# Refining a minibinder against a VRR-NUC domain-containing protein

Target, a VRR-NUC domain-containing protein: MAEIPHVQNPVIAYAKSTGWFVRRVQWIGRVGAPDAVFSKKGAPTIWIEFKDEDSDTTLMQDREHARMLRAGMLVFVVSNAALGKVLLDRYDPDAI

Starting minibinder, 91 residues: MYSFNLKDEDSEDAYSEASKFFKKIEKEIVKEFKKLGIEVNANVAQPPYYDGKNGGLTFLGFLLDKKTNKAIAELILVVSKKGSKLNIKLL

Modelled complex:
Amino acid sequence: MAEIPHVQNPVIAYAKSTGWFVRRVQWIGRVGAPDAVFSKKGAPTIWIEFKDEDSDTTLMQDREHARMLRAGMLVFVVSNAALGKVLLDRYDPDAI
Amino acid sequence: MYSFNLKDEDSEDAYSEASKFFKKIEKEIVKEFKKLGIEVNANVAQPPYYDGKNGGLTFLGFLLDKKTNKAIAELILVVSKKGSKLNIKLL
């Protein structure tokens, strides 16, 4: 799982350092949950699936993300740590 | 200009269809920037969501300069049964 040290860990560390509440996520009895959820006062709650650049989301992940999106959740797929930071800053009311 | 139409905007498969299409566009955009002498990483930060204002599934992506990892462009793709629109905003 190359994405954990190269994408997920740096993005989560950045999120925590900039004031985001972060939890890793796993559904009980279902597949396709995004890897983590990010929340901050004044920002929308954001769900992120991390992958390396050589991997795609599975069909089960795609379907679960679509259901979550139709329910009004924001779900992102991030394969680059720098992209994850840009994304968090885009929704962060404290960023310039 | 690329053309793509969803068959069913409310289906669970709409996300997968639109994601595959955006991946194709992503590769073509990388080629276009390379012609300009700019090497980029393209990555879809996807919220494919139905947005009543845009009339379709909406994707957000970024182009990052390979040397600096700074975001140099924001991509917004809207996909519906009637077609697709791609907007590129330089940052």
């Amino acid at each position: 799982m190359a994405e954990i040290p190269h994408v997920q860990n740096p993005v989560i560390a950045y999120a925590k350092s900039t004031g985001w509440f972060v939890r890793r996520v796993q559904w009980i009895g279902r597949v396709g949950a995004p890897d983590a959820v990010f929340s901050k006062k004044g920002a929308p709650t954001i769900w992120i699936e991390f992958k390396d650049e050589d991997s795609d989301t599975t069909l089960m992940q795609d379907r679960e993300h679509a259901r979550m999106l139709r329910a009004g959740m924001l779900v992102f797929v991030v394969s680059n740590a720098a992209l994850g930071k840009v994304l968090l800053d885009r929704y962060d009311p404290d960023a310039i | 200009m690329y053309s793509f139409n969803l068959k069913d905007e409310d289906s669970e498969d709409a996300y997968s269809e639109a994601s595959k299409f955006f991946k194709k566009i992503e590769k073509e955009i990388v080629k276009e920037f390379k012609k300009l002498g700019i090497e980029v990483n393209a990555n879809v930060a996807q919220p494919p969501y139905y947005d009543g204002k845009n009339g379709g599934l909406t994707f957000l992506g970024f182009l990052l300069d390979k040397k600096t990892n700074k975001a140099i462009a924001e991509l917004i793709l809207v996909v519906s049964k009637k077609g697709s629109k791609l907007n590129i905003k330089l940052l």

The target's site has three parts: a charged helix bearing Asp62, Arg63 and Arg70, a strand from Leu74 to Val78, and a second helix where hydrophobic Ala82, Leu83 and Val86 lead to Arg90. All structures and outcomes here come from computed models and their interface scores, not from experiments.

Each candidate mutates the template, the best binder so far, and replaces it only by scoring above it.

## The two target helices

Leucine in place of Phe62 scores below the template. From the binder's second strand, the phenylalanine rests against target Leu83 and Val86. The candidate has no reliable modelled pose, but the smaller side chain may cover this hydrophobic patch less well.

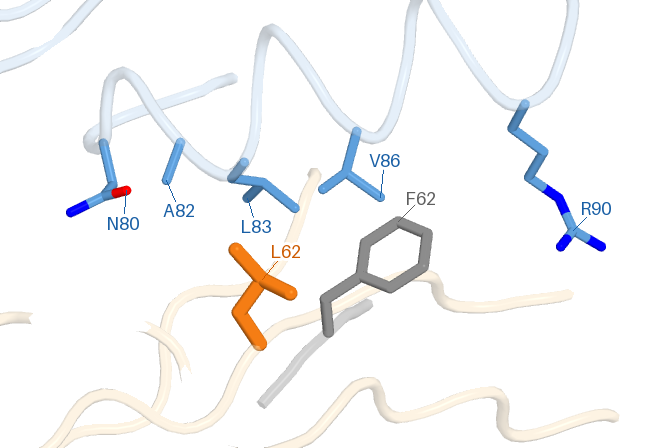
Leucine (orange) in place of Phe62 (gray), with target Leu83, Val86 and Arg90 in blue. Here and below, any dashes link polar atoms that lie close in one sampled model; the text follows the consensus of the predictions, so the two can differ.

Tyrosine in place of Leu57 scores above the template and is carried forward. This second-strand leucine has no steady partner, whereas tyrosine just reaches target Ala66 and Arg70. Binder Glu9 also gains a backbone hydrogen bond to Arg70, so the benefit may be partly indirect.

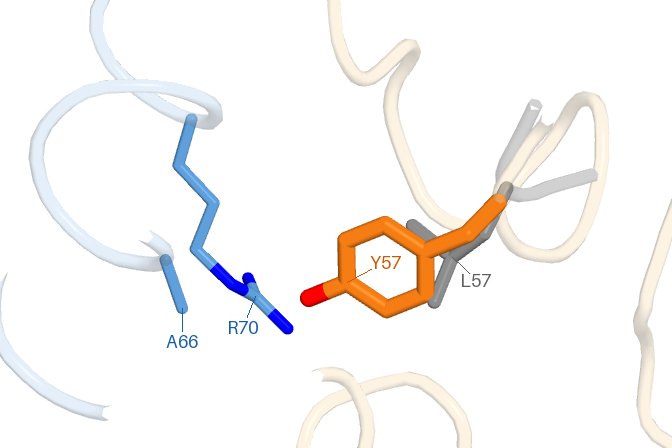
Tyrosine in place of Leu57, with target Ala66 and Arg70.

With aspartate in place of Glu12, the candidate scores below the template. The shorter loop residue still lies against target Arg63, but trades its salt bridge there for bridges to Arg67 and Arg70. Binder Glu9 loses its hydrogen bond, suggesting that placement matters as well as charge.

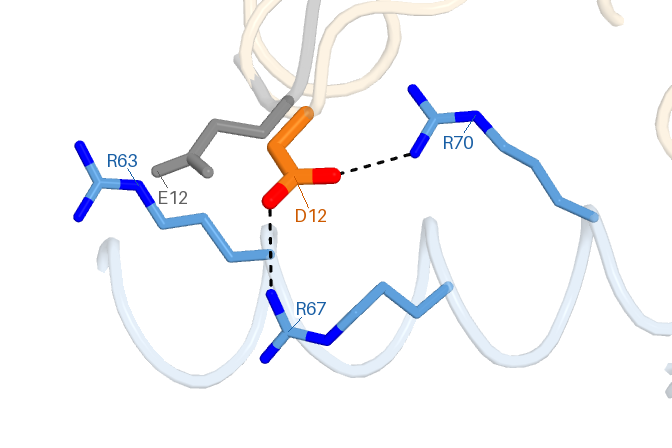
Aspartate in place of Glu12, with target Arg63, Arg67 and Arg70.

## The target strand and its flanks

Glycine in place of Ala45 scores about level with the template, so alanine stays. This loop position gives up packing against target Phe76 and only grazes Val77. New contacts, from binder Pro48 to target Phe76 and binder Tyr50 to target Leu69, may compensate.

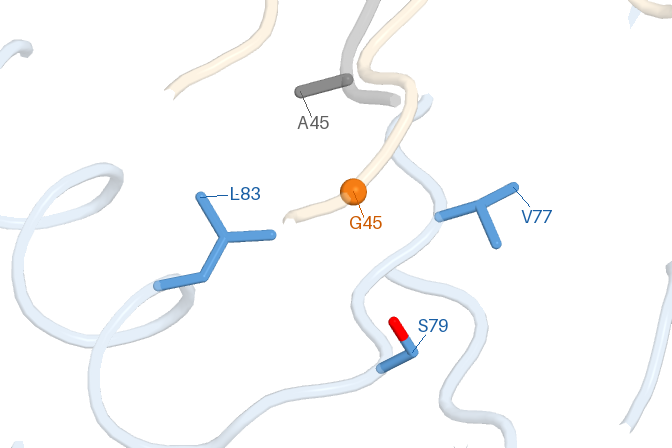
Glycine in place of Ala45, with target Val77, Ser79 and Leu83, the old binder laid onto the new pose.

The next candidate puts glycine in place of Tyr15, tyrosine in place of Gln46, leucine in place of Tyr49 and threonine in place of Leu60, and scores far below the template. The first three original residues all touch target Leu69, Tyr49 also hydrogen-bonds to target Arg70, and Leu60 meets target Arg90. Losing two aromatic rings plausibly hurts, but no dependable pose emerges and no single mutation can be blamed.

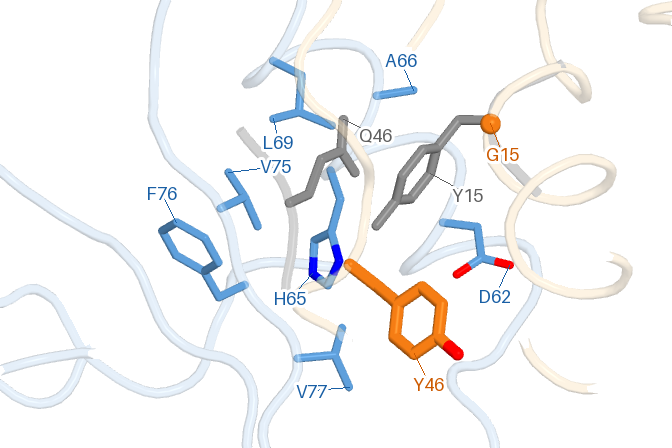
Tyrosine in place of Gln46 and glycine in place of Tyr15, laid onto the template's pose, with target Asp62, Leu69 and Phe76.

Aspartate in place of Glu12, lysine in place of Ser16, tyrosine in place of Lys23 and methionine in place of Ala45 together score far below the template. The originals contact target Arg63, Asp62, Asp56 and Phe76, respectively. The new pose is uncertain, though disturbing two salt bridges and a hydrogen bond could explain the drop.

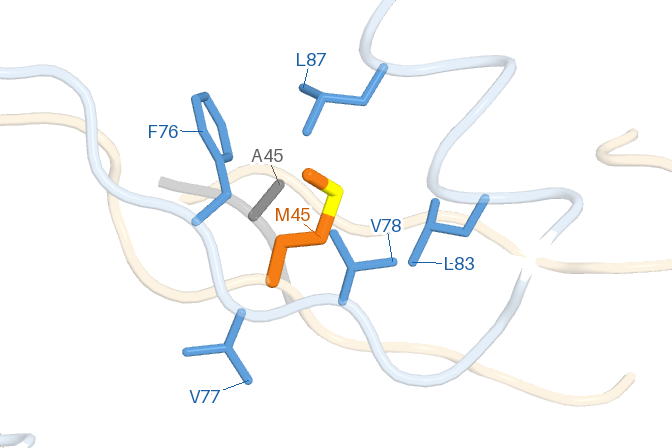
Methionine in place of Ala45, with target Phe76, Val78 and Leu83.

Tyrosine in place of Glu12 scores below the template. The ring lies against target Arg63 and Ala66 but, being neutral, cannot keep the salt bridge. As with aspartate, binder Glu9 loses its bond to target Arg70, so glutamate seems to suit this loop in both length and charge.

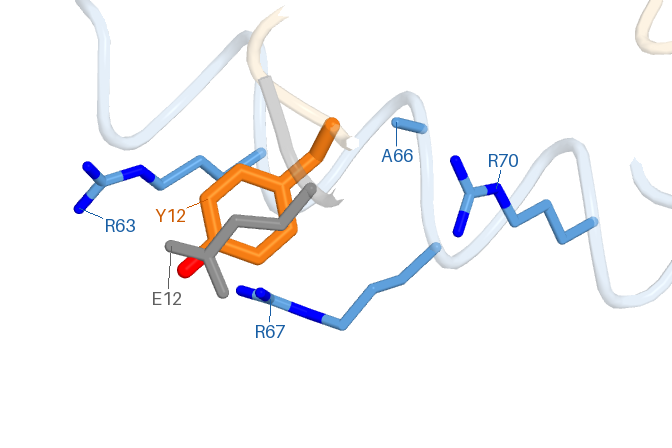
Tyrosine in place of Glu12, with target Arg63, Ala66 and Arg70.

A candidate with asparagine in place of Ser16, aspartate in place of Asn43, methionine in place of Gln46 and threonine in place of Ala71 scores far below the template. Ser16 and Asn43 hydrogen-bond to target Asp62 and Ser79, while Gln46 and Ala71 touch target Leu69 and Val86. Without a trustworthy pose for the candidate, the cause remains open.

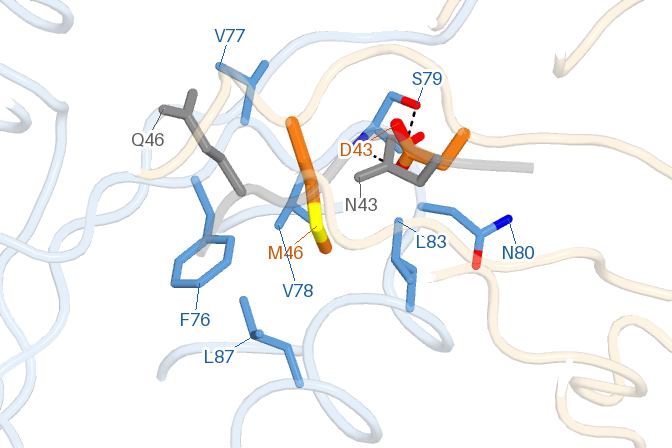
Aspartate in place of Asn43 and methionine in place of Gln46, with target Phe76, Ser79 and Leu83.

Isoleucine in place of Val44, phenylalanine in place of Gln46 and alanine in place of both Pro47 and Pro48 score far above the template, and all four are kept. Where valine only brushes target Val77, isoleucine settles against Leu83. Position 46 exchanges packing on target Leu69 for light contact with Val75 and Phe76. Position 47 firms up its contact with target Phe76, and position 48 shifts from target Leu74 to Leu69.

Proline restricts the backbone and lacks an amide hydrogen, so removing two may help the binder's first strand lie along the target's. The credit, however, belongs to the group.

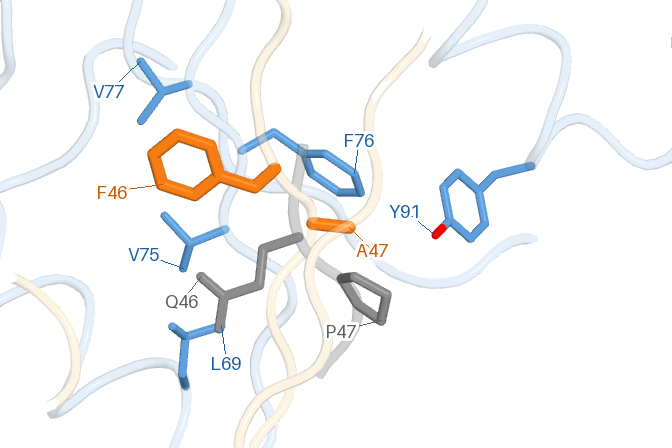
Phenylalanine in place of Gln46 and alanine in place of Pro47, with target Leu69, Val75 and Phe76.

## Along the helix from Ala82 to Arg90

Threonine in place of Glu74 scores below the template. The glutamate, on the binder's third strand, forms a salt bridge with target Arg90. Short, neutral threonine makes no lasting contact, which probably accounts for the loss.

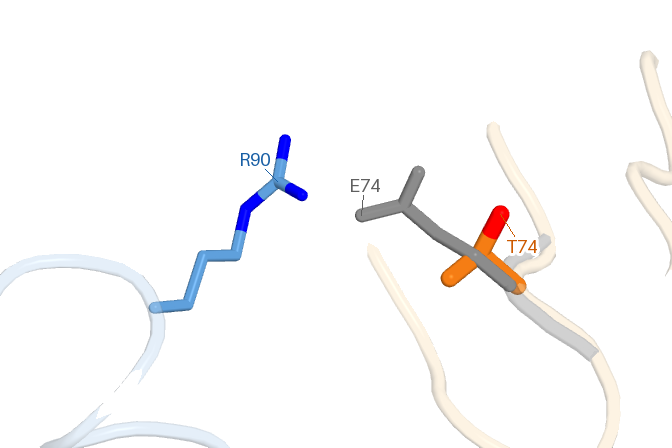
Threonine in place of Glu74, with target Arg90.

Methionine in place of Leu64 also scores below the template. This second-strand leucine covers target Ala82 and Leu83, while methionine keeps only Ala82. Binder Phe62 picks up Leu83, but binder Asn69 loses Ala82. Leucine's particular shape appears to fit better than a flexible chain.

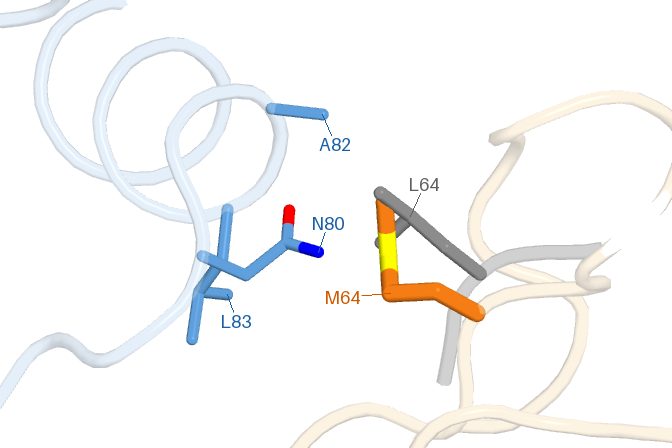
Methionine in place of Leu64, with target Ala82 and Leu83.

## Across the binder's loops and sheet

With leucine in place of Glu9, asparagine in place of Glu12, arginine in place of Asn43 and glutamate in place of Ala45, the candidate scores far below the template. Position 9 loses its bond to target Arg70, position 12 its salt bridge to target Arg63, and position 45 its backbone pairing with target Val77. Arg43 meets target Glu53, and Asn12 and Glu45 form hydrogen bonds to target Arg70 and Ser79, apparently too little in return. Glu45 also brings a charge against hydrophobic target Val78 and Leu83, a possible further cost.

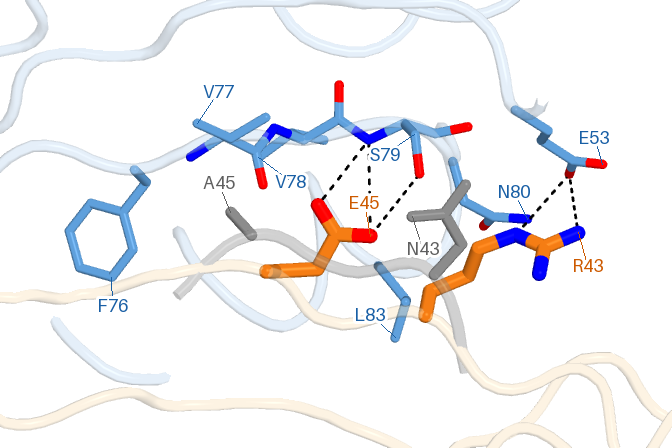
Arginine in place of Asn43 and glutamate in place of Ala45, with target Glu53, Ser79 and Leu83.

Tryptophan in place of Ala45, glutamine in place of Phe62, methionine in place of Leu64 and tyrosine in place of Glu74 score far below the template. Backbone pairing with target Val77 and the salt bridge to Arg90 disappear. Methionine holds only target Leu83, and the other three new residues merely skim the surface, suggesting a broadly loosened fit.

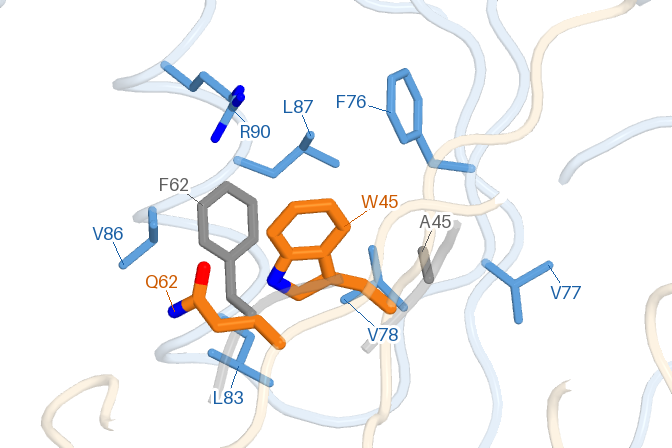
Tryptophan in place of Ala45 and glutamine in place of Phe62, with target Phe76, Leu83 and Val86.

Leucine in place of Ala71 leaves the score essentially unchanged and is not adopted. Either loop residue touches target Val86. Added contacts from binder Tyr50 and Phe62 to target Leu69 and Leu87 bring no evident benefit.

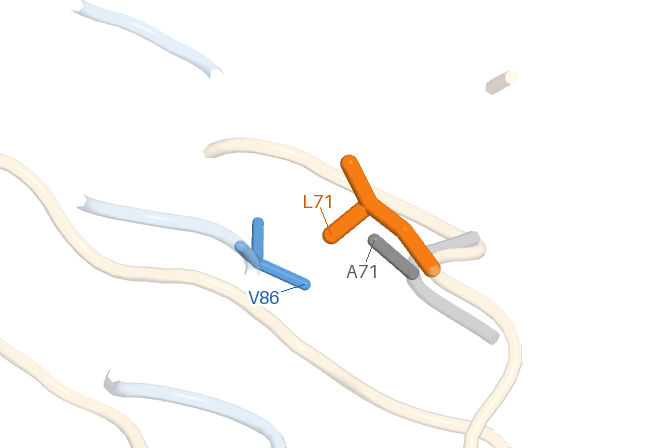
Leucine in place of Ala71, with target Val86.

Combining leucine in place of Lys23, phenylalanine in place of Tyr57 and isoleucine in place of both Leu60 and Leu64 gives a score below the template. Position 23 loses its salt bridge to target Asp56, position 64 its contact with target Ala82, and binder Asn43 its bond to target Ser79. Ile60 still meets target Arg90. The losses seem to outweigh Phe57's packing against target Leu69 and new backbone bonds to target Arg70 and Val77.

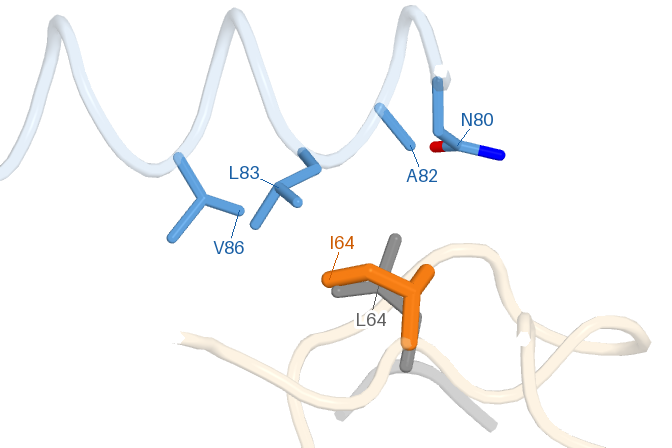
Isoleucine in place of Leu64, with target Ala82 and Leu83.

Tyrosine in place of both Asp10 and Phe46, lysine in place of Tyr15 and aspartate in place of Ile44 together score below the template. Lys15 gains a salt bridge to target Asp62 but loses Leu69, while Tyr10 forfeits the bridge to target Arg70. Asp44 hardly reaches target Leu83, although Tyr46 pairs backbones with target Val77. Reduced hydrophobic packing may tip the balance.

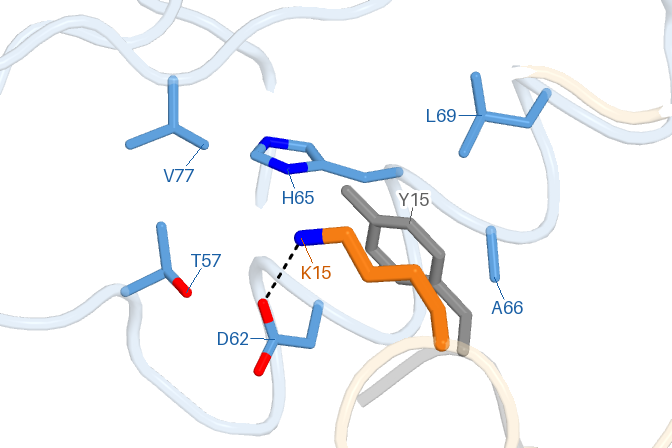
Lysine in place of Tyr15, with target Asp62, Ala66 and Leu69.

Glycine in place of Ala45, tried on the current template, scores above it and is kept. Position 45 gives up packing on target Phe76 and backbone pairing with Val77, leaving only light contacts. Neighbouring Ile44, however, gains backbone hydrogen bonds to target Ser79 as binder Asn43 loses one of its own to that residue, and binder Tyr15 reaches target His65. Glycine's flexibility may let the loop settle differently. Its earlier neutral result suggests that the benefit depends on the mutated neighbours.

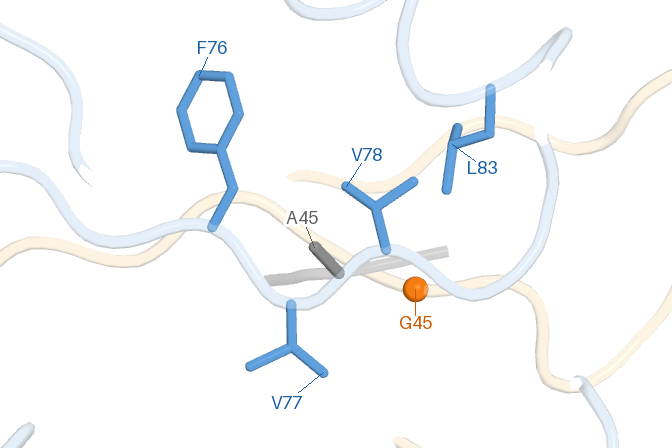
Glycine in place of Ala45, with target Phe76, Val77, Val78 and Leu83.

## The whole interface

The best design scores far above the start and has a confidently predicted interface. It carries the new residues Ile44, Gly45, Phe46, Ala47, Ala48 and Tyr57.

Its sequence: MYSFNLKDEDSEDAYSEASKFFKKIEKEIVKEFKKLGIEVNANIGFAAYYDGKNGGYTFLGFLLDKKTNKAIAELILVVSKKGSKLNIKLL

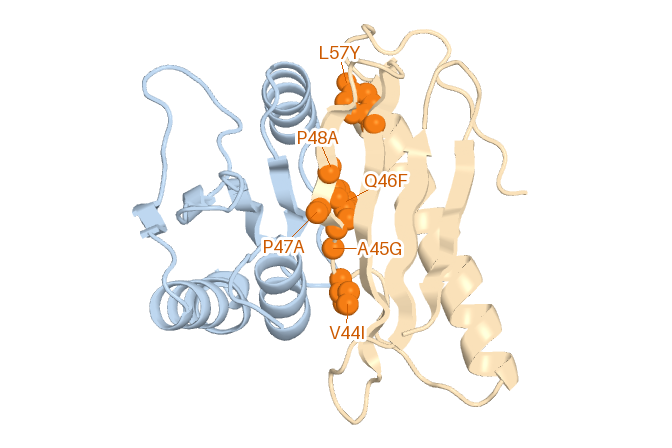
The final complex, target pale blue and binder pale orange, with side chains that differ from the start as orange spheres.

Along the target strand, the predictions favor a binder segment that pairs backbones with target Val75, Val77 and adjoining Ser79. Here that means hydrophobic residues at binder positions 44 and 46, glycine at 45, and alanines rather than prolines at 47 and 48. Larger residues at 45 appear only in combinations that score far below their templates.

At the charged helix, they favor binder Glu12 opposite target Arg63, and tyrosine at binder position 57 near target Leu69 and Arg70. Binder Tyr15 and Lys23 seem worth keeping, though neither is tested alone.

At the other helix, they favor binder Phe62 and Leu64 over the hydrophobic patch, with Glu74 bridging to target Arg90. They weigh against removing the salt bridges at positions 12 and 74, and against even conservative swaps such as aspartate at 12, leucine at 62 or methionine at 64.